# Side-chain swaps in a helical minibinder against a Bradyrhizobium phasin

A lone histidine stood out among the leucines, alanines and phenylalanines of the site examined here, a largely helical surface on a phasin family protein from an unclassified Bradyrhizobium.

Target sequence, possibly one domain of the protein: MAESKSSIQIPEQVKEMVEKAIEQAEQGVYRLIEAADKLASVVPNPTTDFSKKLLSMGAQNMNAAFDHARNLLRCSDLQEAANLQAQFLNAQFETASRQLKELYDTPGSDVETSKKSIEIK

Starting minibinder, 85 residues: GPLIIFLIMVFLANLITLAVDELLIESIADLTDDPEEKKALEKLLKKLMKAQIKTMKKFFKLFAEAAEEEEKKEKKKKKKDDDNN

Folding the sequences together gives this model.
């Protein structure tokens, strides 16, 4: 708090430009997700459920990132935006940790289950 | 495989938010004539990039630990399969 700085406002002109960039990135990401979903549907069945679950979790993370990007534009100044970014990074780590643990604890989707299906001697 | 896709999506999500911060800071820096404000913007950007790199290292470590545990389980399963055959 010894660094007392005047708040730097986010000009409306900048908000409008960044808002358009967010919309364009969001459309691009949804196209990538659609392509990945199509690709996962072509792959043999034992890995399809796991890949679709990963894709769903990744899509949730992308939606959270775009929601956060819009929240950055609602901040009154850059200091508030920086604080919000730090909070989001921590939230993302917590979410990814939980998602990773879910993938390991899900019985029908791990590699061991797939290998047992292939074991036919 | 699927874990690499998940990691890429997490990195892309974080890159998107960093790109928005960079765009905000650089656009404001282009509009201001005050050299003290430009310095403050550069310092803020450096702090944000440091925080992002630190978080990406945490994600990478988490992923590496998960991949090592997966390899351990595969080795145990392979040994079991050999005993059953």

The binder met the target with two helices. In each round, one or two swaps were made to the template, meaning the best design up to that point. All structures were computed rather than measured, and every binding verdict was a prediction drawn from a modelled interface.

## Round 1: L31A and D81R

Looking at L31A with D81R, the predicted binding verdict was unfavorable. Leu31, in the binder's first helix, had rested on target Pro11, while binder Asp81 had no lasting partner. The variant could not be placed reliably. Alanine may have been too short to cover the proline, but the swaps were not separated, and both were dropped.

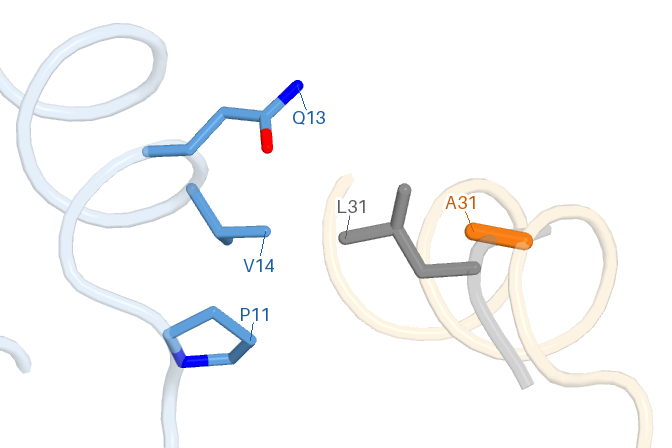
L31A laid onto the earlier design's pose, with the old side chain gray, the new one orange, and target Pro11, Gln13 and Val14 blue. These views use one predicted model apiece and draw its polar contacts as dashes; some don't hold up in repeat predictions, and the text doesn't count them.

## Round 2: Q52N

The computed effect of Q52N on binding was negative. Gln52, in the binder's second helix, had only grazed target Gln85 and Leu89, yet shortening it by a methylene left no dependable binding arrangement. Such faint contacts did not explain the result. Glutamine stayed.

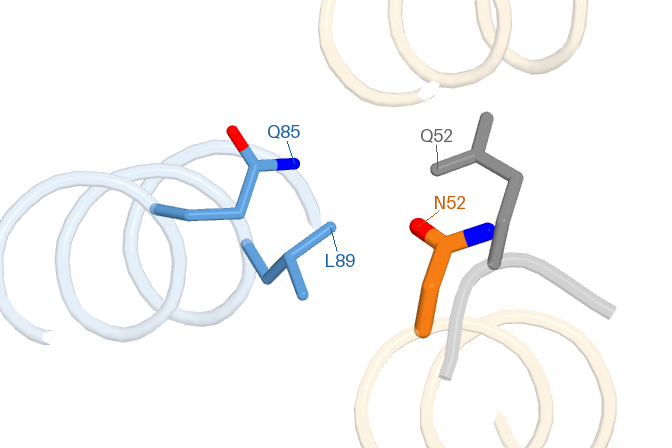
Q52N beside target Gln85 and Leu89.

## Round 3: L44R

For affinity, L44R was predicted to be detrimental. Leu44, on the binder's second helix, had lain against target Leu78, and with arginine the complex became uncertain. A charged group was probably a poor substitute in this leucine-to-leucine contact, and the template was unchanged.

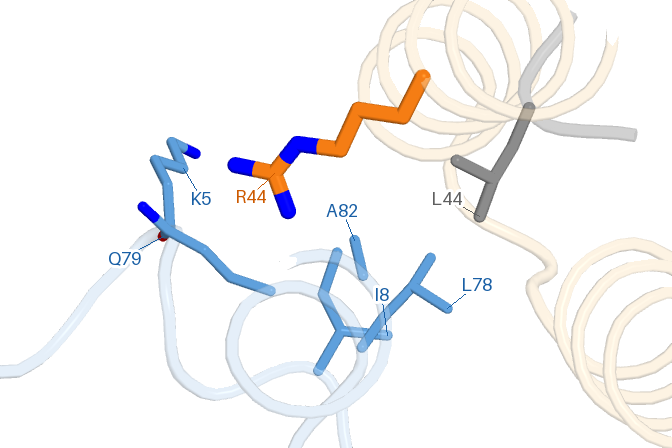
L44R with target Lys5, Ile8, Leu78, Gln79 and Ala82.

## Round 4: L31H and K58E

For L31H with K58E, the modelled verdict on binding was unfavorable. Binder Leu31 had covered target Pro11, and binder Lys58 had leaned on target Phe93. No trustworthy placement emerged for the variant. Histidine may have been too polar for the proline, or glutamate less suited than lysine to an aromatic face. Neither was kept.

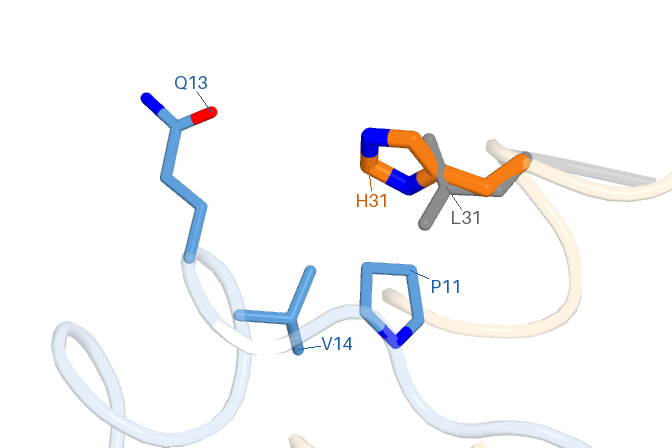
L31H near target Pro11, Gln13 and Val14.

## Round 5: K47G

The predicted effect of K47G on binding was neutral. Neither lysine nor glycine at this position in the binder's second helix engaged the target consistently. Glycine tends to destabilize helices, but no cost was apparent here. The template retained Lys47.

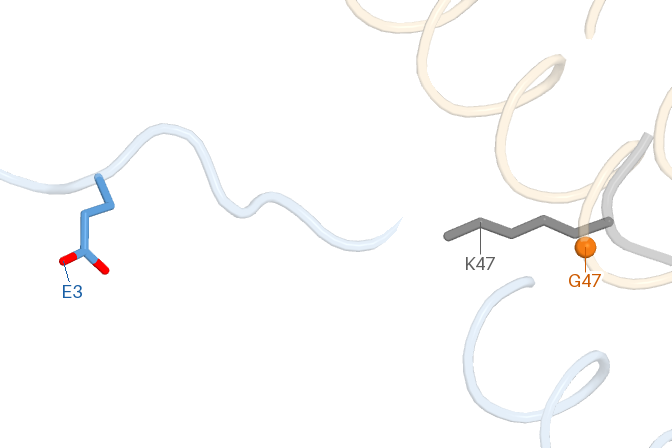
K47G shown with target Glu3.

## Round 6: L24I

The expected effect of L24I on affinity was beneficial. Leu24, in the binder's first helix, had touched target Val18 and Leu73. Isoleucine preserved both contacts and also reached Ile10, in a loop near the target's amino terminus. Since the two side chains are equal in size and similarly hydrophobic, the gain probably came from shape, with the branch moved closer to the backbone. This variant became the template.

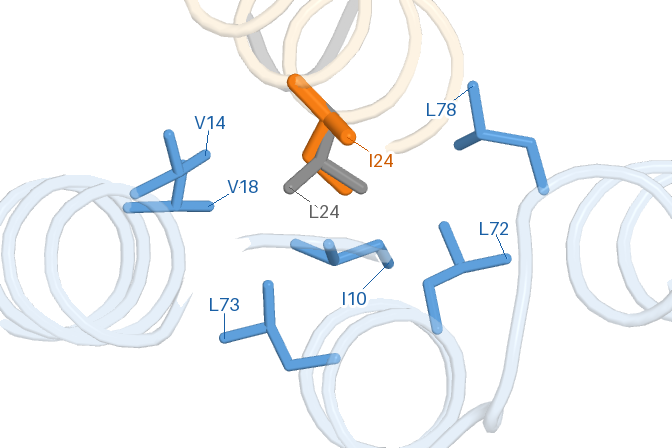
L24I among target Ile10, Val14, Val18, Leu72, Leu73 and Leu78.

## Round 7: T55L

Looking at T55L, the computed binding verdict was neutral. Thr55, in the binder's second helix, had met target Leu89, and leucine added target Phe93. Elsewhere, binder Val10 gained target Ala96, but binder Val20 and Phe63 lost target Ile22 and Leu100, respectively. The gains and losses may have cancelled, and the swap was not adopted.

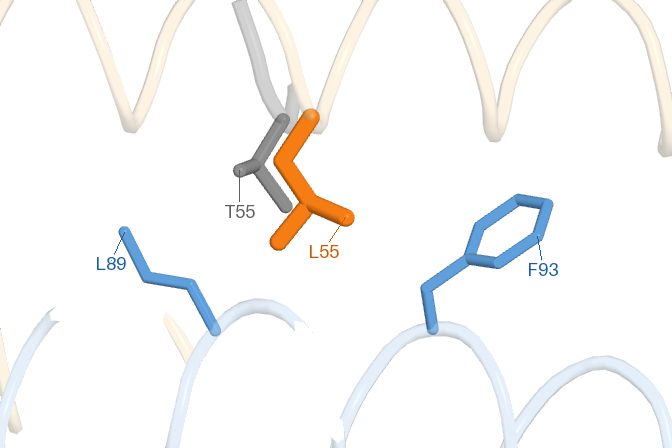
T55L beside target Leu89 and Phe93.

## Round 8: L41K and L62F

The modelled effect of L41K with L62F on binding was strongly negative. On the binder's second helix, Leu41 had contacted target Ile8, and Leu62 had nestled among target Phe93, Ser97 and Leu100. The variant found no convincing position. Lysine brought charge to a nonpolar contact, and phenylalanine may have crowded its neighbors; either could have been responsible. Both leucines stayed.

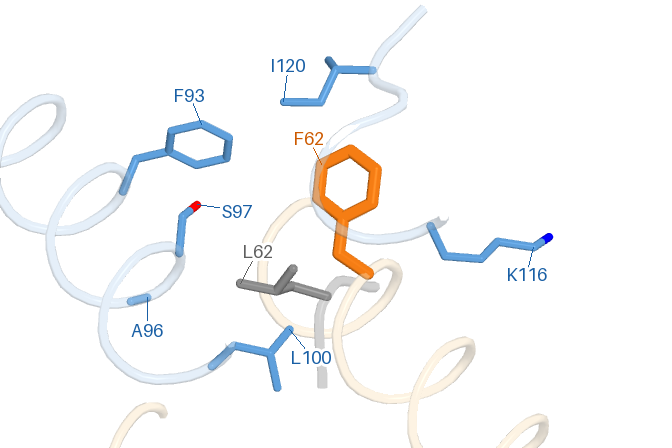
L62F with target residues including Phe93, Ala96, Ser97 and Leu100.

## Round 9: A13T and Q52N

For predicted affinity, A13T with Q52N was detrimental. In the binder's first helix, Ala13 had faced target Met62, whereas threonine met target Phe88 and Gln92. Binder Asn52 brushed target Leu89 but no longer Gln85, and binder Val20 lost target Ile22. Because Q52N had already fared poorly alone, threonine could not be assigned the blame. The pair was discarded.

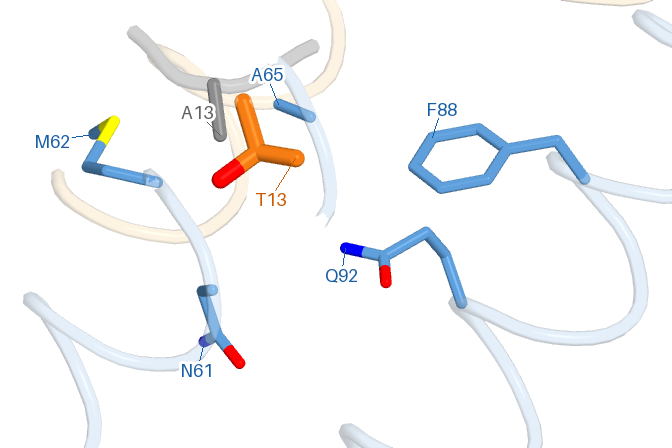
A13T amid target Asn61, Met62, Ala65, Phe88 and Gln92.

## Round 10: L31A and E37D

The predicted binding verdict on L31A with E37D was strongly unfavorable. Binder Leu31 had lain over target Pro11 and Gln13, and Glu37, early in the binder's second helix, had touched target Ile8. With both shortened, the complex could not be modelled with confidence. Reach toward the target's amino-terminal segment seemed to matter, although Leu31 had not been changed alone. The template stood.

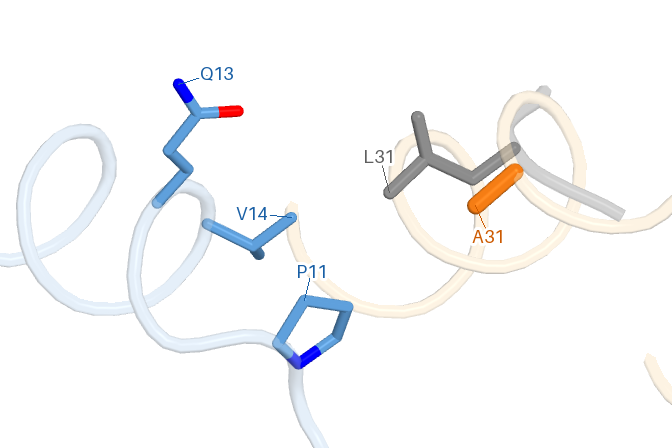
L31A alongside target Pro11, Gln13 and Val14.

## Round 11: A13T and V20L

The effect of A13T with V20L on computed binding was strongly negative. Binder residue 13 traded target Met62 for Asn61, while binder residue 20 kept target Ala69 but traded Ile22 for Phe66. The binder shifted as a whole. Despite some new contacts, its Leu12 lost target Met62, and its Thr17 lost target Ala65 and the histidine, His68. Enlarging two side chains on one face plausibly unseated the first helix. Neither swap was retained.

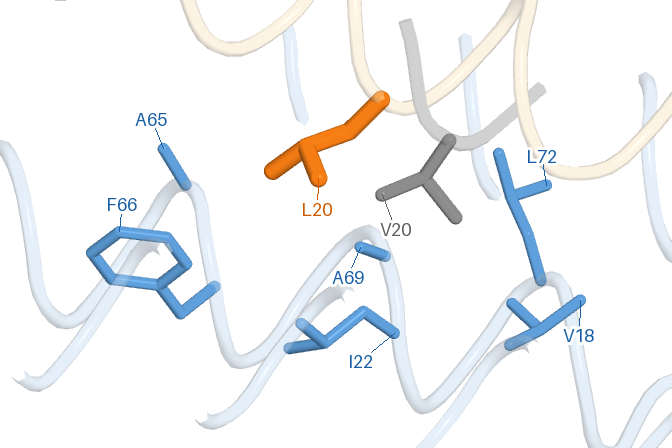
V20L with target Val18, Ile22, Ala65, Phe66, Ala69 and Leu72.

## Round 12: M9V and K58R

No effect on affinity was expected from M9V with K58R. Met9, in the binder's first helix, had spanned target Ile33, Leu55 and Gly58, of which valine reached only Gly58. Binder Arg58 lay against target Phe93 as lysine had. Methionine's longer reach appeared dispensable, unless arginine compensated for its loss. The template was left as it was.

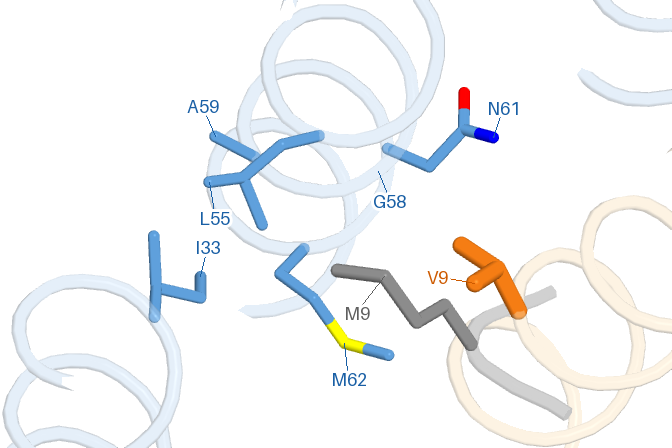
M9V near target Ile33, Leu55, Gly58, Ala59, Asn61 and Met62.

## Round 13: I28Y and E69K

Looking at I28Y with E69K, the modelled binding verdict was strongly unfavorable. Ile28, in the binder's first helix, had fitted among target Ile8, Ile10, Pro11 and Leu78, whereas binder Glu69 had no regular partner. The variant's placement was unresolved. A bulky, hydroxyl-bearing ring may have suited this nonpolar niche poorly, though the charge reversal could have contributed. Both swaps were set aside.

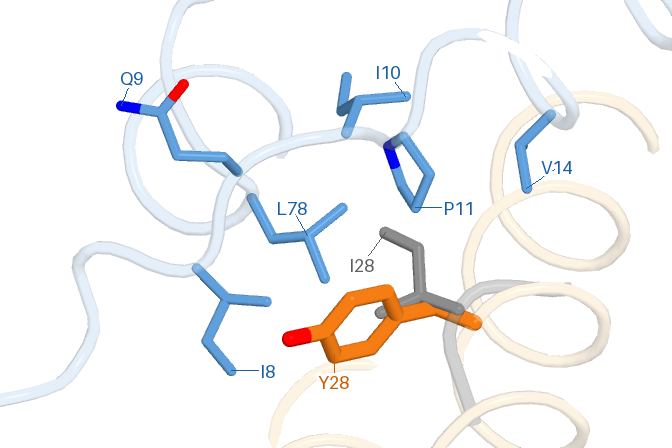
I28Y among target Ile8, Gln9, Ile10, Pro11, Val14 and Leu78.

## Round 14: D21S and Q52F

The predicted effect of D21S with Q52F on binding was positive. Asp21, in the binder's first helix, had rested against target Gln85, and serine formed a hydrogen bond to it. Binder Phe52 settled onto target Leu89, which glutamine had only skimmed. Binder Asn14, Ile25 and Leu62 also gained target Leu89, Leu78 and Ala96, respectively. The hydrogen bond, the added hydrophobic cover or both might have accounted for the gain, and both swaps entered the template.

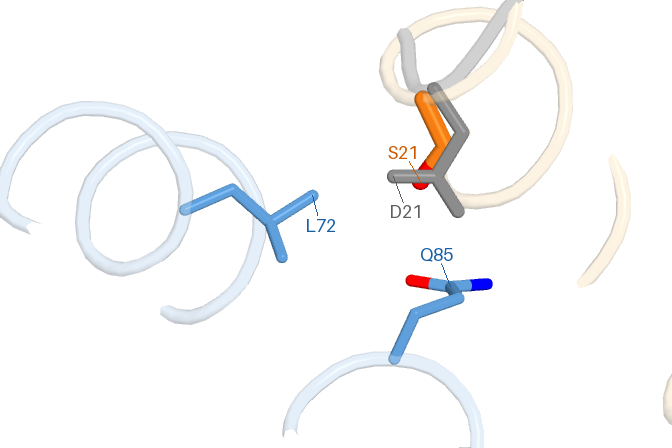
D21S beside target Leu72 and Gln85.

## Round 15: F6D and L12Y

For affinity, F6D with L12Y was computed to be highly detrimental. Phe6, early in the binder's first helix, had sat among target Leu54, Met57, Gly58, Gln99 and Leu100; aspartate touched only target Leu103. Binder Tyr12 kept leucine's contact with target Met62. Other contacts rearranged, with binder Leu3 gaining target Leu100 and Tyr104 and binder Met9 losing target Ile33. Replacing an enclosed ring with a small charged group seemed the likelier cause, but was not tested alone. The pair was rejected.

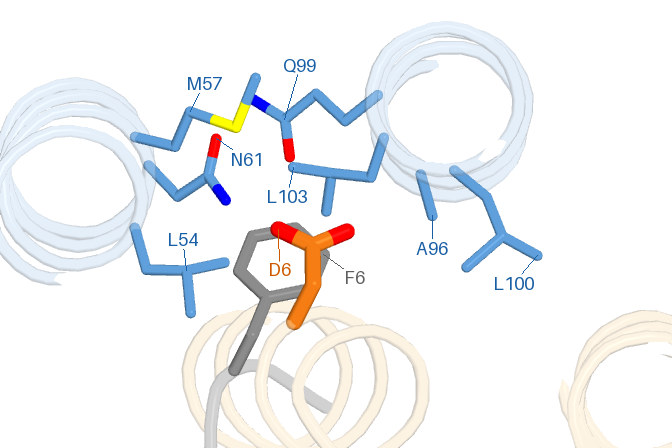
F6D with target residues including Leu54, Met57, Gln99, Leu100 and Leu103.

## Round 16: S21D and E65L

For S21D with E65L, the predicted binding verdict was favorable. Restoring binder Asp21 exchanged the hydrogen bond to target Gln85 for simple contact, and binder Ile25 lost target Leu78. Residue 65, in the binder's second helix, had no persistent partner before or after, but nearby Glu69 and Lys73 now met target Tyr104. Leucine may have steadied this stretch of helix, although its own contacts offered no explanation and its effect was not isolated. Both swaps were carried forward.

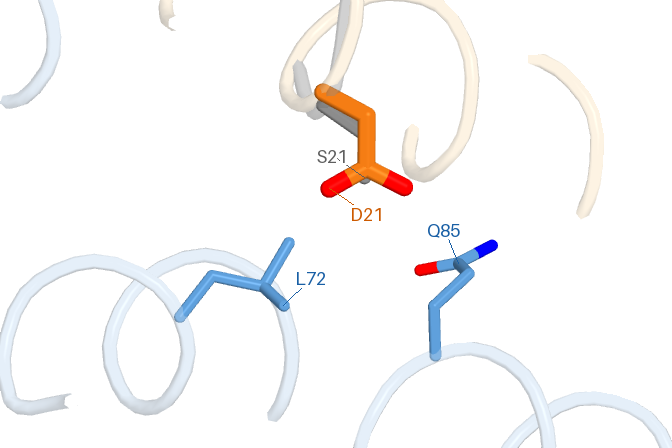
S21D beside target Leu72 and Gln85.

## Round 17: V20L

The modelled effect of V20L alone on binding was negative. Binder Val20 had contacted target Ile22, Ala69 and Leu72, and leucine held only Ile22. Binder Leu44 gained target Ala82, but binder Ile24 and Leu31 lost target Leu73 and Gln13, respectively. Together with round 11, this suggested that the space suited a compact side chain. Valine remained.

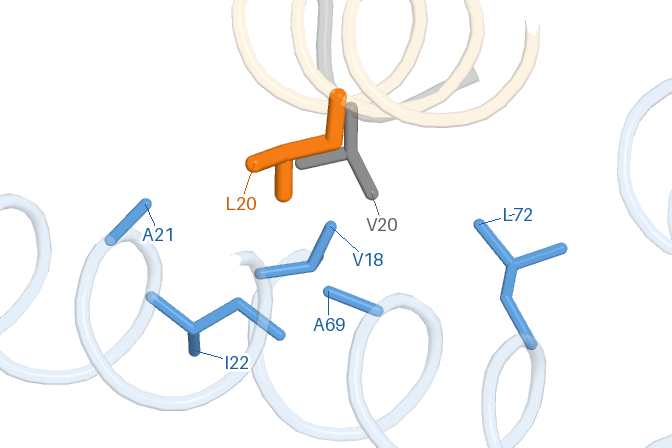
V20L among target Val18, Ala21, Ile22, Ala69 and Leu72.

## Round 18: T32M

The expected effect of T32M on affinity was detrimental. Thr32, in the loop between the binder's helices, had made no stable contact. Methionine reached target Ile8, but binder Glu37 lost that same residue, and binder Pro2 lost target Ser51. The new contact may merely have displaced an existing one, and the swap was not kept.

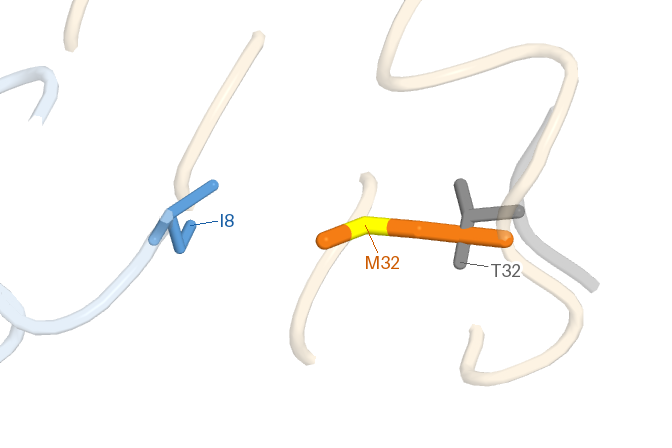
T32M next to target Ile8.

## The resulting design

The best design overall was the template from round 16: GPLIIFLIMVFLANLITLAVDELIIESIADLTDDPEEKKALEKLLKKLMKAFIKTMKKFFKLFALAAEEEEKKEKKKKKKDDDNN

It carried L24I, Q52F and E65L, with position 21 back at aspartate. It was predicted to bind far better than the starting design, and its interface was modelled with confidence.

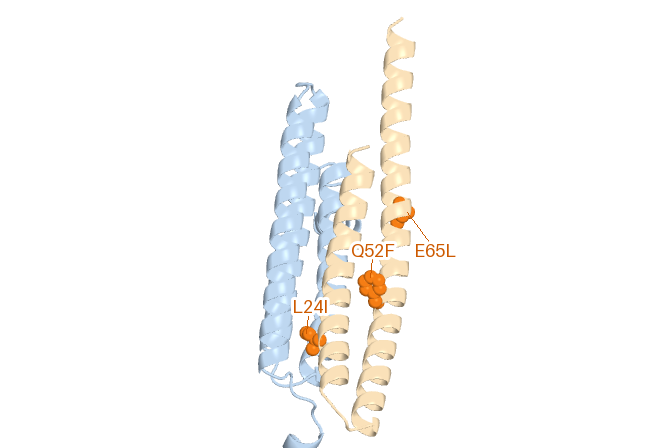
The whole final complex, with the target pale blue, the binder pale orange, and the side chains changed by L24I, Q52F and E65L as orange spheres.

## What the target wanted from a binder

The predictions favored a long hydrophobic face with closely matched side-chain sizes. On the binder's first helix, this meant aromatic Phe6 against target Met57 and Leu100, small Ala13, compact Val20, and branched Ile24 and Ile28 by the target's amino-terminal loop, with Leu31 covering target Pro11. Binder Thr17, never varied, lay against target His68 and hydrogen-bonded to target Gln85.

On the binder's second helix, the favored design placed Leu41, Leu44 and Leu62 against target Ile8, Leu78 and Phe93, respectively, and Phe52 against target Leu89. Binder Glu69, Glu70 and Lys73 gathered at target Tyr104. The binder's Phe52 and Leu65 were supported only in combination with other swaps, while its positions 9, 47 and 55 tolerated change, as did 58 when it stayed positive.

The predictions argued against arginine at binder position 44, leucine at 20, asparagine at 52 and methionine at 32. Less directly, paired swaps warned against charge at 6 or 41, large rings at 28 or 62, and shorter or more polar residues at 31. Added bulk or an extra contact did not by itself improve predicted binding, and it tended to fail where existing contacts were displaced.